Mutational analysis of a minibinder directed at a CdiA-CT RNase A domain protein

The target is a bacterial CdiA-CT RNase A domain-containing protein from Methylosinus.

Target sequence: MVTLYDHVGKEDVALIAALESKRIRIGLPFIGVIAYEPAVGSFDSRESANDHVNRVIETNKDRVDSVAEGRRDEVTLQRIFGFRTGKEAFLESGTSKPVVRWTFGVRVVLHADPTSDRGYRVRTAFPVNSRSGR

Starting minibinder sequence: DIGNLPGYPKEMQFSPKMRELLFEKFPELKAEALRLFKEGRKEGDDVVIKLNDKQFKKLLKAAKQISKDYLESQ

A model of the two together, with the target as the first chain:
Amino acid sequence: MVTLYDHVGKEDVALIAALESKRIRIGLPFIGVIAYEPAVGSFDSRESANDHVNRVIETNKDRVDSVAEGRRDEVTLQRIFGFRTGKEAFLESGTSKPVVRWTFGVRVVLHADPTSDRGYRVRTAFPVNSRSGR
Amino acid sequence: DIGNLPGYPKEMQFSPKMRELLFEKFPELKAEALRLFKEGRKEGDDVVIKLNDKQFKKLLKAAKQISKDYLESQ
Repeated sequence: MVTLYDHVGKEDVALIAALESKRIRIGLPFIGVIAYEPAVGSFDSRESANDHVNRVIETNKDRVDSVAEGRRDEVTLQRIFGFRTGKEAFLESGTSKPVVRWTFGVRVVLHADPTSDRGYRVRTAFPVNSRSGR
Repeated sequence: DIGNLPGYPKEMQFSPKMRELLFEKFPELKAEALRLFKEGRKEGDDVVIKLNDKQFKKLLKAAKQISKDYLESQ
């Protein structure tokens, strides 16, 4: 999973740097404008990432089938677990300092892939909190 | 460019002057903007508001026009 590599085994500093690199700030006369990504997460290991991703796929059969059978080009799957799935650097607001915290969920994005025996591929996956903007 | 980042949280930090100019030049936005400013975070005399994509595009367009008019008047 080439895309998952960016979300595995990252140190706190790397997560914070990735988050900061995505913050866009524009100054105009009398007004400031900020766009930002609220969180950037990392699984602890490739093994844990694969396990968590498989659990999410296995428990979302209907939506997985929709992509596998070509009814949708893409689907986003998410599940919250009762255990730690990894960590994230998180911004509460556009002007706050990032904090690193544990995550308890996983988000998986599947794309249709007619060349795959399964009919889909994992585009990306990363650990999340539910509505982690809290 | 920045207005084409759907799904990203957006914030705008309005000075008192920008709020005044917004109400003067875009009175049709006043009611919506007042609701947003009431719930916004104060930073000194500025108000910082968090916006969904629809609100962000609308207010950014207005703010850009105000800024453009100001720069052209210098």

All structures and outcomes described here are computed, not measured, with each effect on binding judged from the interface of a predicted complex.

The first trial introduces Q13D into the binder's first strand, where the glutamine rests against target G32 and shares a backbone hydrogen bond with it. The variant ranks lower, so the starting sequence remains the working design. The binder adopts a different pose, in which D13 has no stable partner. Aspartate is a poor strand former, which may weaken the backbone pairing.

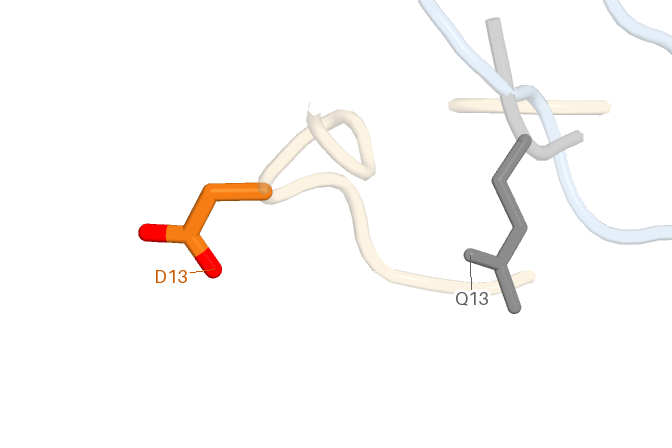
Q13D is shown with no target residue close enough to draw; in the close-ups, old side chains are gray, new ones orange and target residues blue. Dashes in these pictures mark polar contacts in a single prediction; only those that persist from model to model count as bonds in the text.

In L5Q+M12H+F14R, three hydrophobic binder residues become polar. L5, in a loop, grazes target I24 and A35, while on the first strand M12 contacts target I31 and V33, and F14 contacts I31. The modelled interface deteriorates sharply, and the set is discarded. No reliable pose emerges. Stripping nonpolar cover from these aliphatic target residues is a plausible cause, though no single mutation can be blamed.

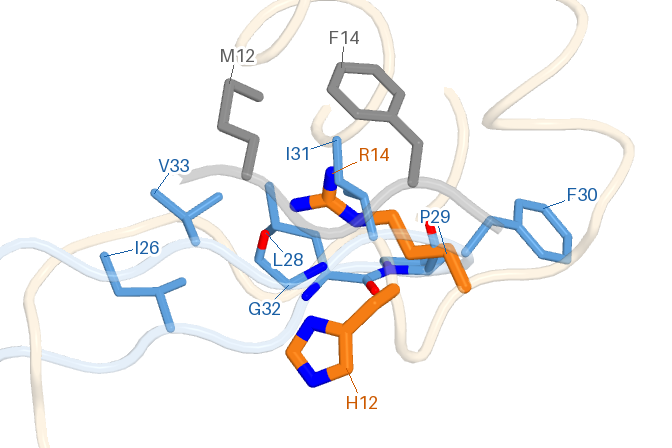
M12H and F14R are shown beside target residues including F30, I31 and V33.

R41T shortens a residue of the binder's second strand that hydrogen bonds to target T95. Predicted binding is essentially unchanged, and R41 stays. The threonine makes no lasting contact, while binder K50 gains one with target S93. The arginine's hydrogen bond therefore seems either dispensable or easily compensated.

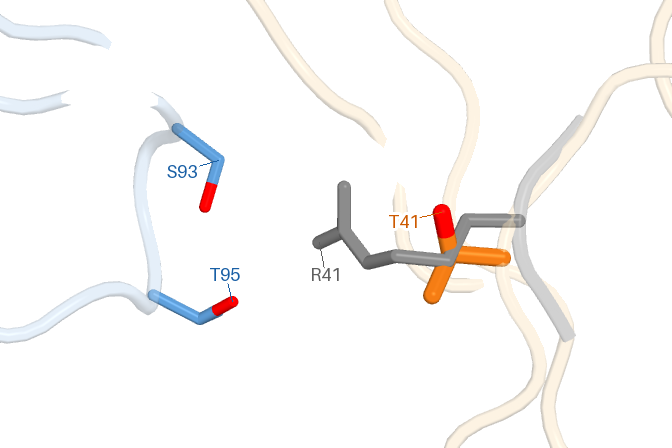
R41T is shown with target S93 and T95.

The next trial combines Y8F+Q13L+K17H. Binder Y8 lies against target Y36, Q13 pairs with target G32, and K17, in the first helix, leans on target F30. The variant ranks far lower and is dropped. It cannot be placed on the target with confidence, leaving no contacts to show whether the lost hydroxyl, the nonpolar leucine or the shorter histidine is responsible.

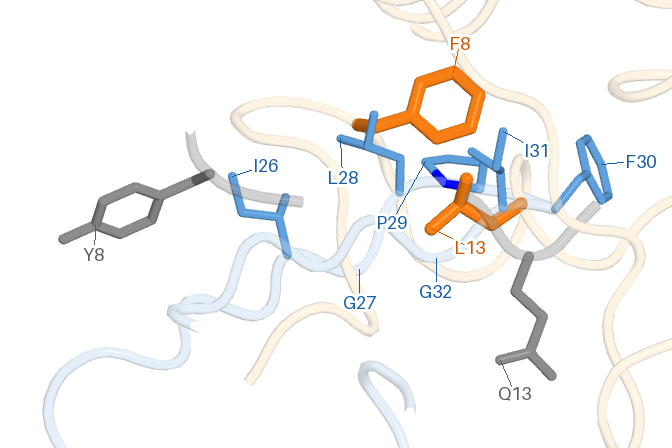
Q13L and Y8F are shown with the target segment from I26 to G32.

M18G removes a side chain of the binder's first helix that contacts target F30 and I31. The modelled interface improves, and this variant becomes the working design. G18 only brushes those two residues, and binder M12 loses its contact with target I31, but S67 in the third helix now reaches target L28. Glycine usually costs both packing and helix stability. Here, removing bulk may let the target's hydrophobic L28 to I31 segment settle more comfortably against the binder's helices.

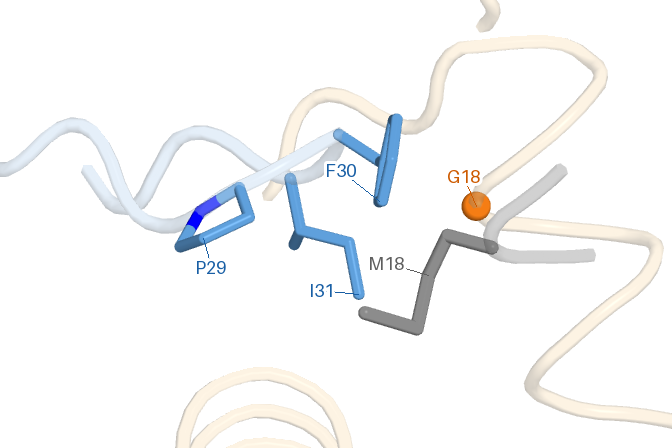
M18G is shown with target P29, F30 and I31.

Q13E places a negative charge on the strand residue whose backbone pairs with target G32. The ranking hardly moves, and the mutation is not adopted. E13 keeps the backbone bond, rests against G32 and forms a salt bridge with target R25, whose benefit may be offset by the cost of desolvating the charges. Since glutamate is tolerated, the earlier result with aspartate probably reflects length or strand preference more than charge, although that trial preceded M18G.

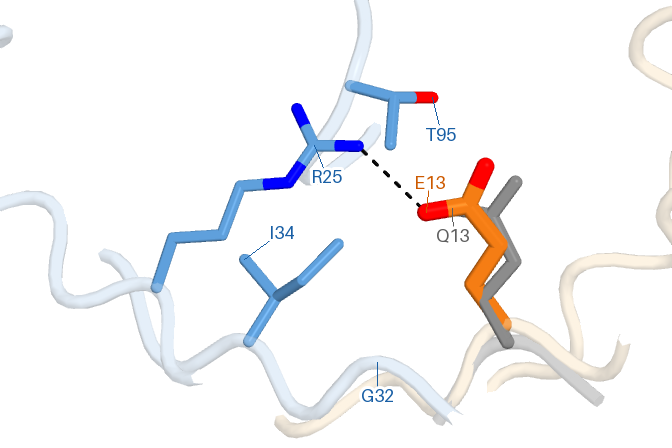
Q13E is shown with target R25, G32, I34 and T95.

F14P+K17R+E43R alters the binder residues that touch target I31, touch target F30 and hydrogen bond to target T95, respectively. The combination is predicted to diminish binding severely and is rejected. The prediction gives no dependable arrangement of the complex. Proline is a reasonable suspect, since it lacks an amide hydrogen and distorts strands, but its effect is not separated from those of the two arginines.

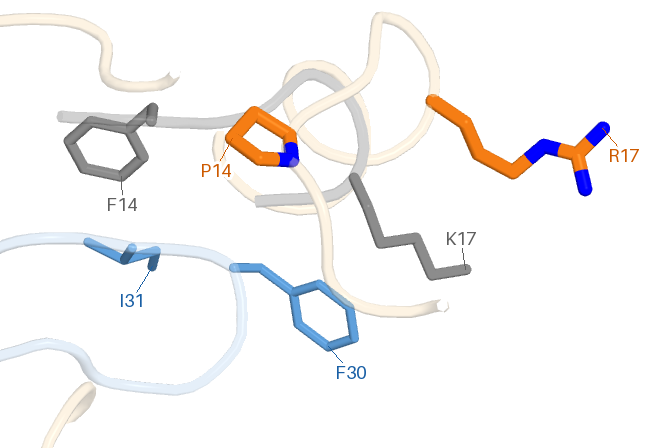
F14P and K17R are shown with target F30 and I31.

F14V+L21N+Y70V changes three nonpolar contacts: binder F14 with target I31, L21 in the first helix with target F30, and Y70 in the third helix with target P29 and F30. The variant ranks about level with the working design, which is retained. The pose differs, however, with V14 skimming target G32 and V33, N21 meeting target I31 and V70 meeting target L28. This looks like an alternative fit of similar quality, so it says little about whether the original pose could spare the larger side chains.

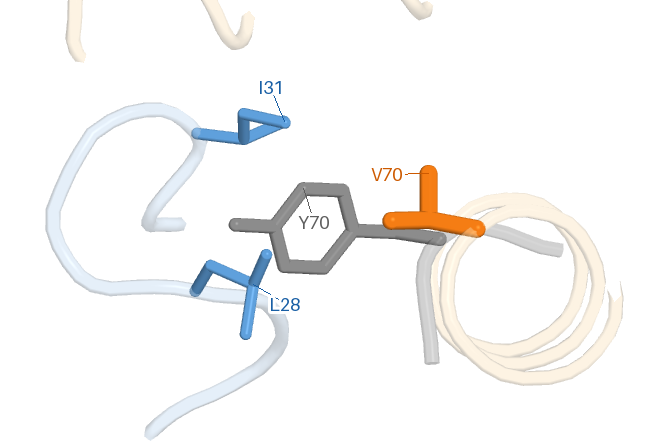
Y70V is shown with target L28 and I31.

L34E puts a charge in the binder's second helix, where the leucine has no persistent contact with the target. The modelled interface is neither better nor worse, and L34 is kept. The glutamate likewise finds no partner, as expected of a position outside the binding surface.

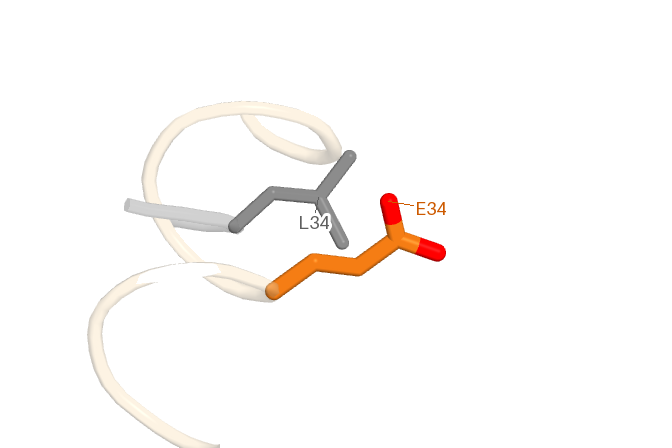
L34E is shown with no target residue near enough to draw.

Y70F removes the hydroxyl from the binder ring that lies against target P29 and F30. Predicted binding holds steady, and the working design keeps its tyrosine. F70 touches the same two residues, suggesting that the ring provides this contact and the hydroxyl adds little. Aromatic faces are generally good partners for both proline and phenylalanine.

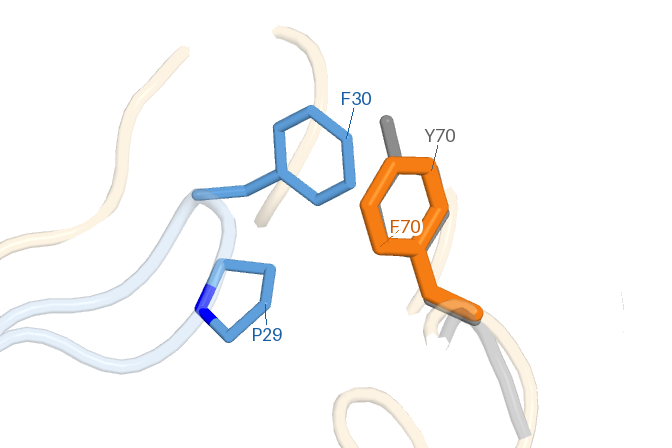
Y70F is shown with target P29 and F30.

F14Q exchanges the binder ring that contacts target I31 for a polar amide. This variant is predicted to bind far worse and is set aside. The binder shifts to another pose, and Q14 has no consistent contact. As a single mutation, it suggests that position 14 needs a hydrophobic side chain suited to a strand. That reading also fits the losses in the sets containing arginine or proline and the level result in the set containing valine.

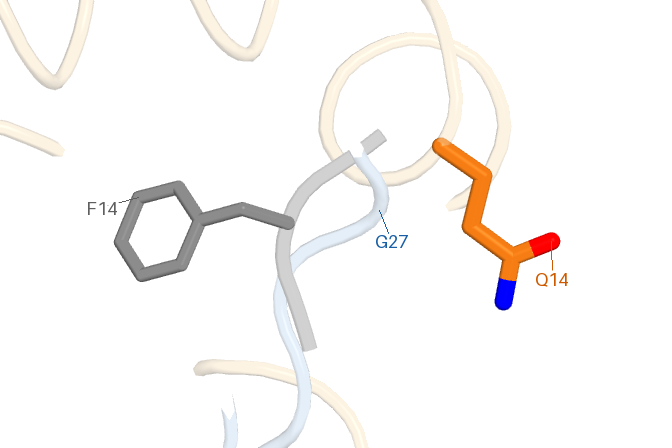
F14Q is shown with target G27.

In P9N+Q13E+D45E, the binder's proline pairs through its backbone with target Y36 and touches both Y36 and P38, Q13 pairs with target G32, and the loop residue D45 has no regular partner. The variant ranks higher and becomes the working design, carrying these mutations alongside M18G. N9 keeps both interactions with target Y36 but leaves P38, E13 adds side-by-side contact with target G32 to its backbone bond, and E45 stays unengaged. Binder I2 loses contact with target I24 and V33, and the salt bridge to target R25 is not seen. These contacts do not readily explain the gain. Q13E alone was neutral, so the benefit presumably involves one of the other mutations or the combination.

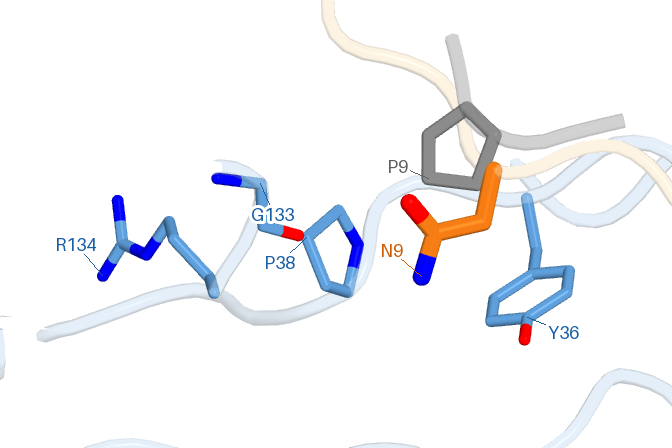
P9N is shown with target Y36, P38, G133 and R134.

G7V+E11D+E13Q acts on the binder's first strand and the loop before it. G7 lightly touches target P38, and E13 sits against target G32. E11 pairs with the backbone of target I34, hydrogen bonds to target Y36 and the G94 backbone, and lies against Y36 and S93. The modelled interface deteriorates, and the set is not kept. D11 preserves the hydrogen bonds but no longer reaches target S93, Q13 retains only its backbone bond, and V7 makes no stable contact. New contacts of binder I2, N9 and K50 with target V33, P38 and S93, respectively, do not compensate. The shorter reach at position 11 may contribute, although the trial does not isolate it.

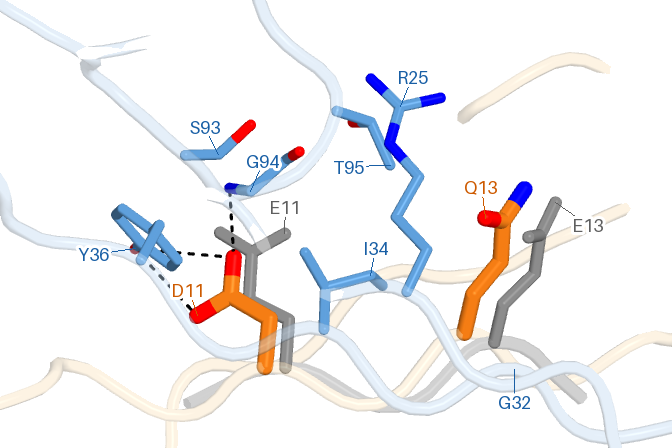
E11D and E13Q are shown with target residues including G32, I34, Y36, S93 and G94.

E11S+E13Y+L60A changes the same two binder glutamates, one spanning target I34, Y36, S93 and G94 and the other adjoining target G32, plus a third-helix leucine that contacts target V33. The result ranks far below the working design and is discarded. S11 keeps its bonds to target I34 and G94 but loses Y36 and S93, and A60 falls short of V33. Y13 stays paired with target G32 and spreads over I31 and I34. Elsewhere, binder N9, M12 and V48 gain contacts with target P38, V33 and T95, respectively, while I2 loses target A35. The truncations at positions 11 and 60 may cost more than the added contacts return, though the tyrosine could itself be unfavorable.

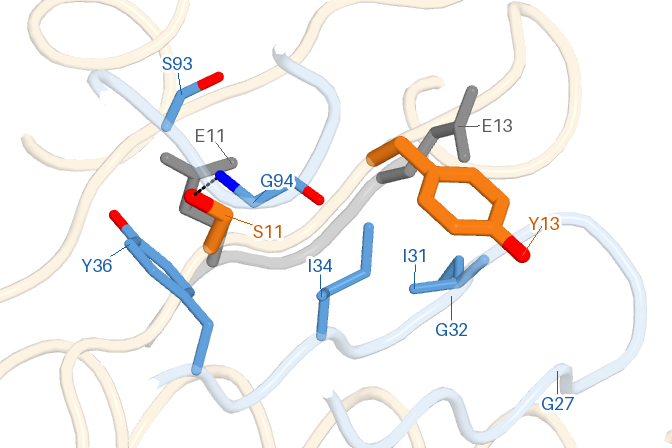
E11S and E13Y are shown with target residues including I31, G32, I34, Y36 and G94.

I66M lengthens a residue of the binder's third helix that only just reaches target I31. There is no appreciable change in rank, and I66 remains. The methionine makes fuller contact with I31, while binder K50 loses its hydrogen bond to the backbone of target E92. The two effects may cancel, or both may be minor.

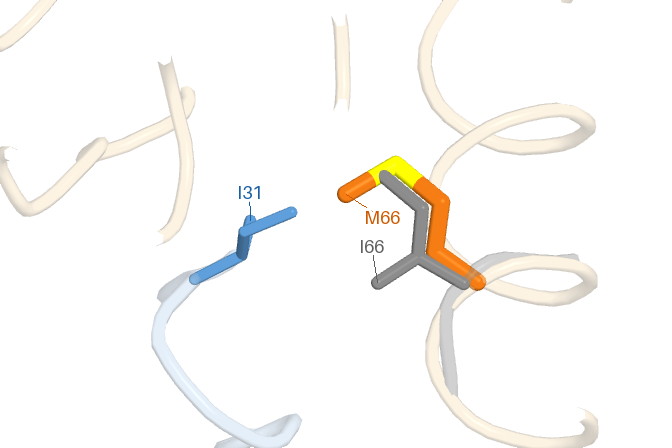
I66M is shown with target I31.

G18M restores the starting methionine where the binder's glycine makes only glancing contact with target F30 and I31. The reversal is predicted to diminish binding greatly, so G18 stays. No trustworthy pose is obtained, which supports the idea that bulk here crowds the target's loop. The starting design did accommodate M18, however, so the size of the penalty seems to depend on the mutations acquired since.

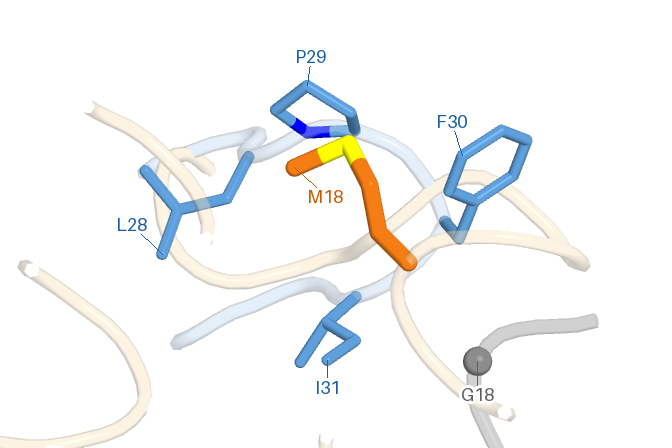
G18M is shown with target L28, P29, F30 and I31.

N9P+E13Q+S15T restores two starting residues, at the positions paired with target Y36 and G32, and adds a methyl group to binder S15, which touches target F30 and hydrogen bonds to its backbone. The variant is predicted to bind worse and is not adopted. P9 regains target P38, Q13 keeps only its backbone bond, and T15 reproduces the serine's interactions, while binder Y8 loses target A35 and E37. Proline may restrict how the neighboring Y8 lies on the target, but the three mutations cannot be ranked for their share of the loss.

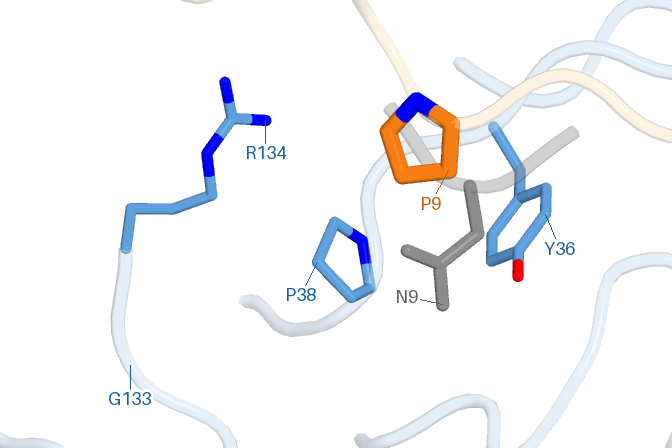
N9P is shown with target Y36, P38, G133 and R134.

The best design overall is therefore the starting binder with P9N+Q13E+M18G+D45E. It ranks far above the start, and its interface is predicted with confidence.

Final sequence: DIGNLPGYNKEMEFSPKGRELLFEKFPELKAEALRLFKEGRKEGEDVVIKLNDKQFKKLLKAAKQISKDYLESQ

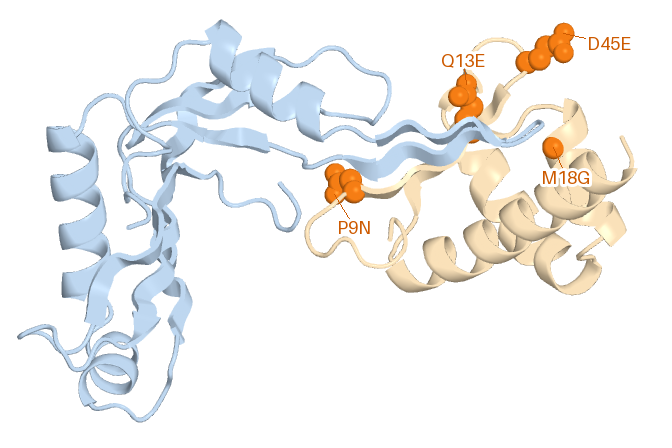
The whole final complex is shown with the target in pale blue, the binder in pale orange and the side chains that differ from the start as orange spheres.

The predictions favor a binder that lays a strand along the target's F30 to Y36 segment, with the backbones of binder positions 9, 11, 13 and 15 bonded to target Y36, I34, G32 and F30, respectively. Glutamate appears to suit position 11, where it reaches target Y36, S93 and G94 at once. Asparagine at 9 and glutamate at 13 are also favored, though all three preferences rest on combined mutations. At the polar edge, binder R41 and E43 bond to target T95 and K50 to target E92, and at least R41 is replaceable.

Around the strand, the models favor nonpolar cover for target L28 to V33. This means a hydrophobic residue such as phenylalanine at binder position 14 against target I31 and, in this pose, an aromatic ring at 70 against target P29 and F30, with binder L21 beside target F30 and binder F56 and L60 over target V33. That cover apparently needs to leave room at position 18, where glycine is preferred to methionine. The changes to avoid are that methionine, aspartate at 13 and a polar residue at 14, and, less certainly, proline at 14 or shorter side chains at 11 and 60.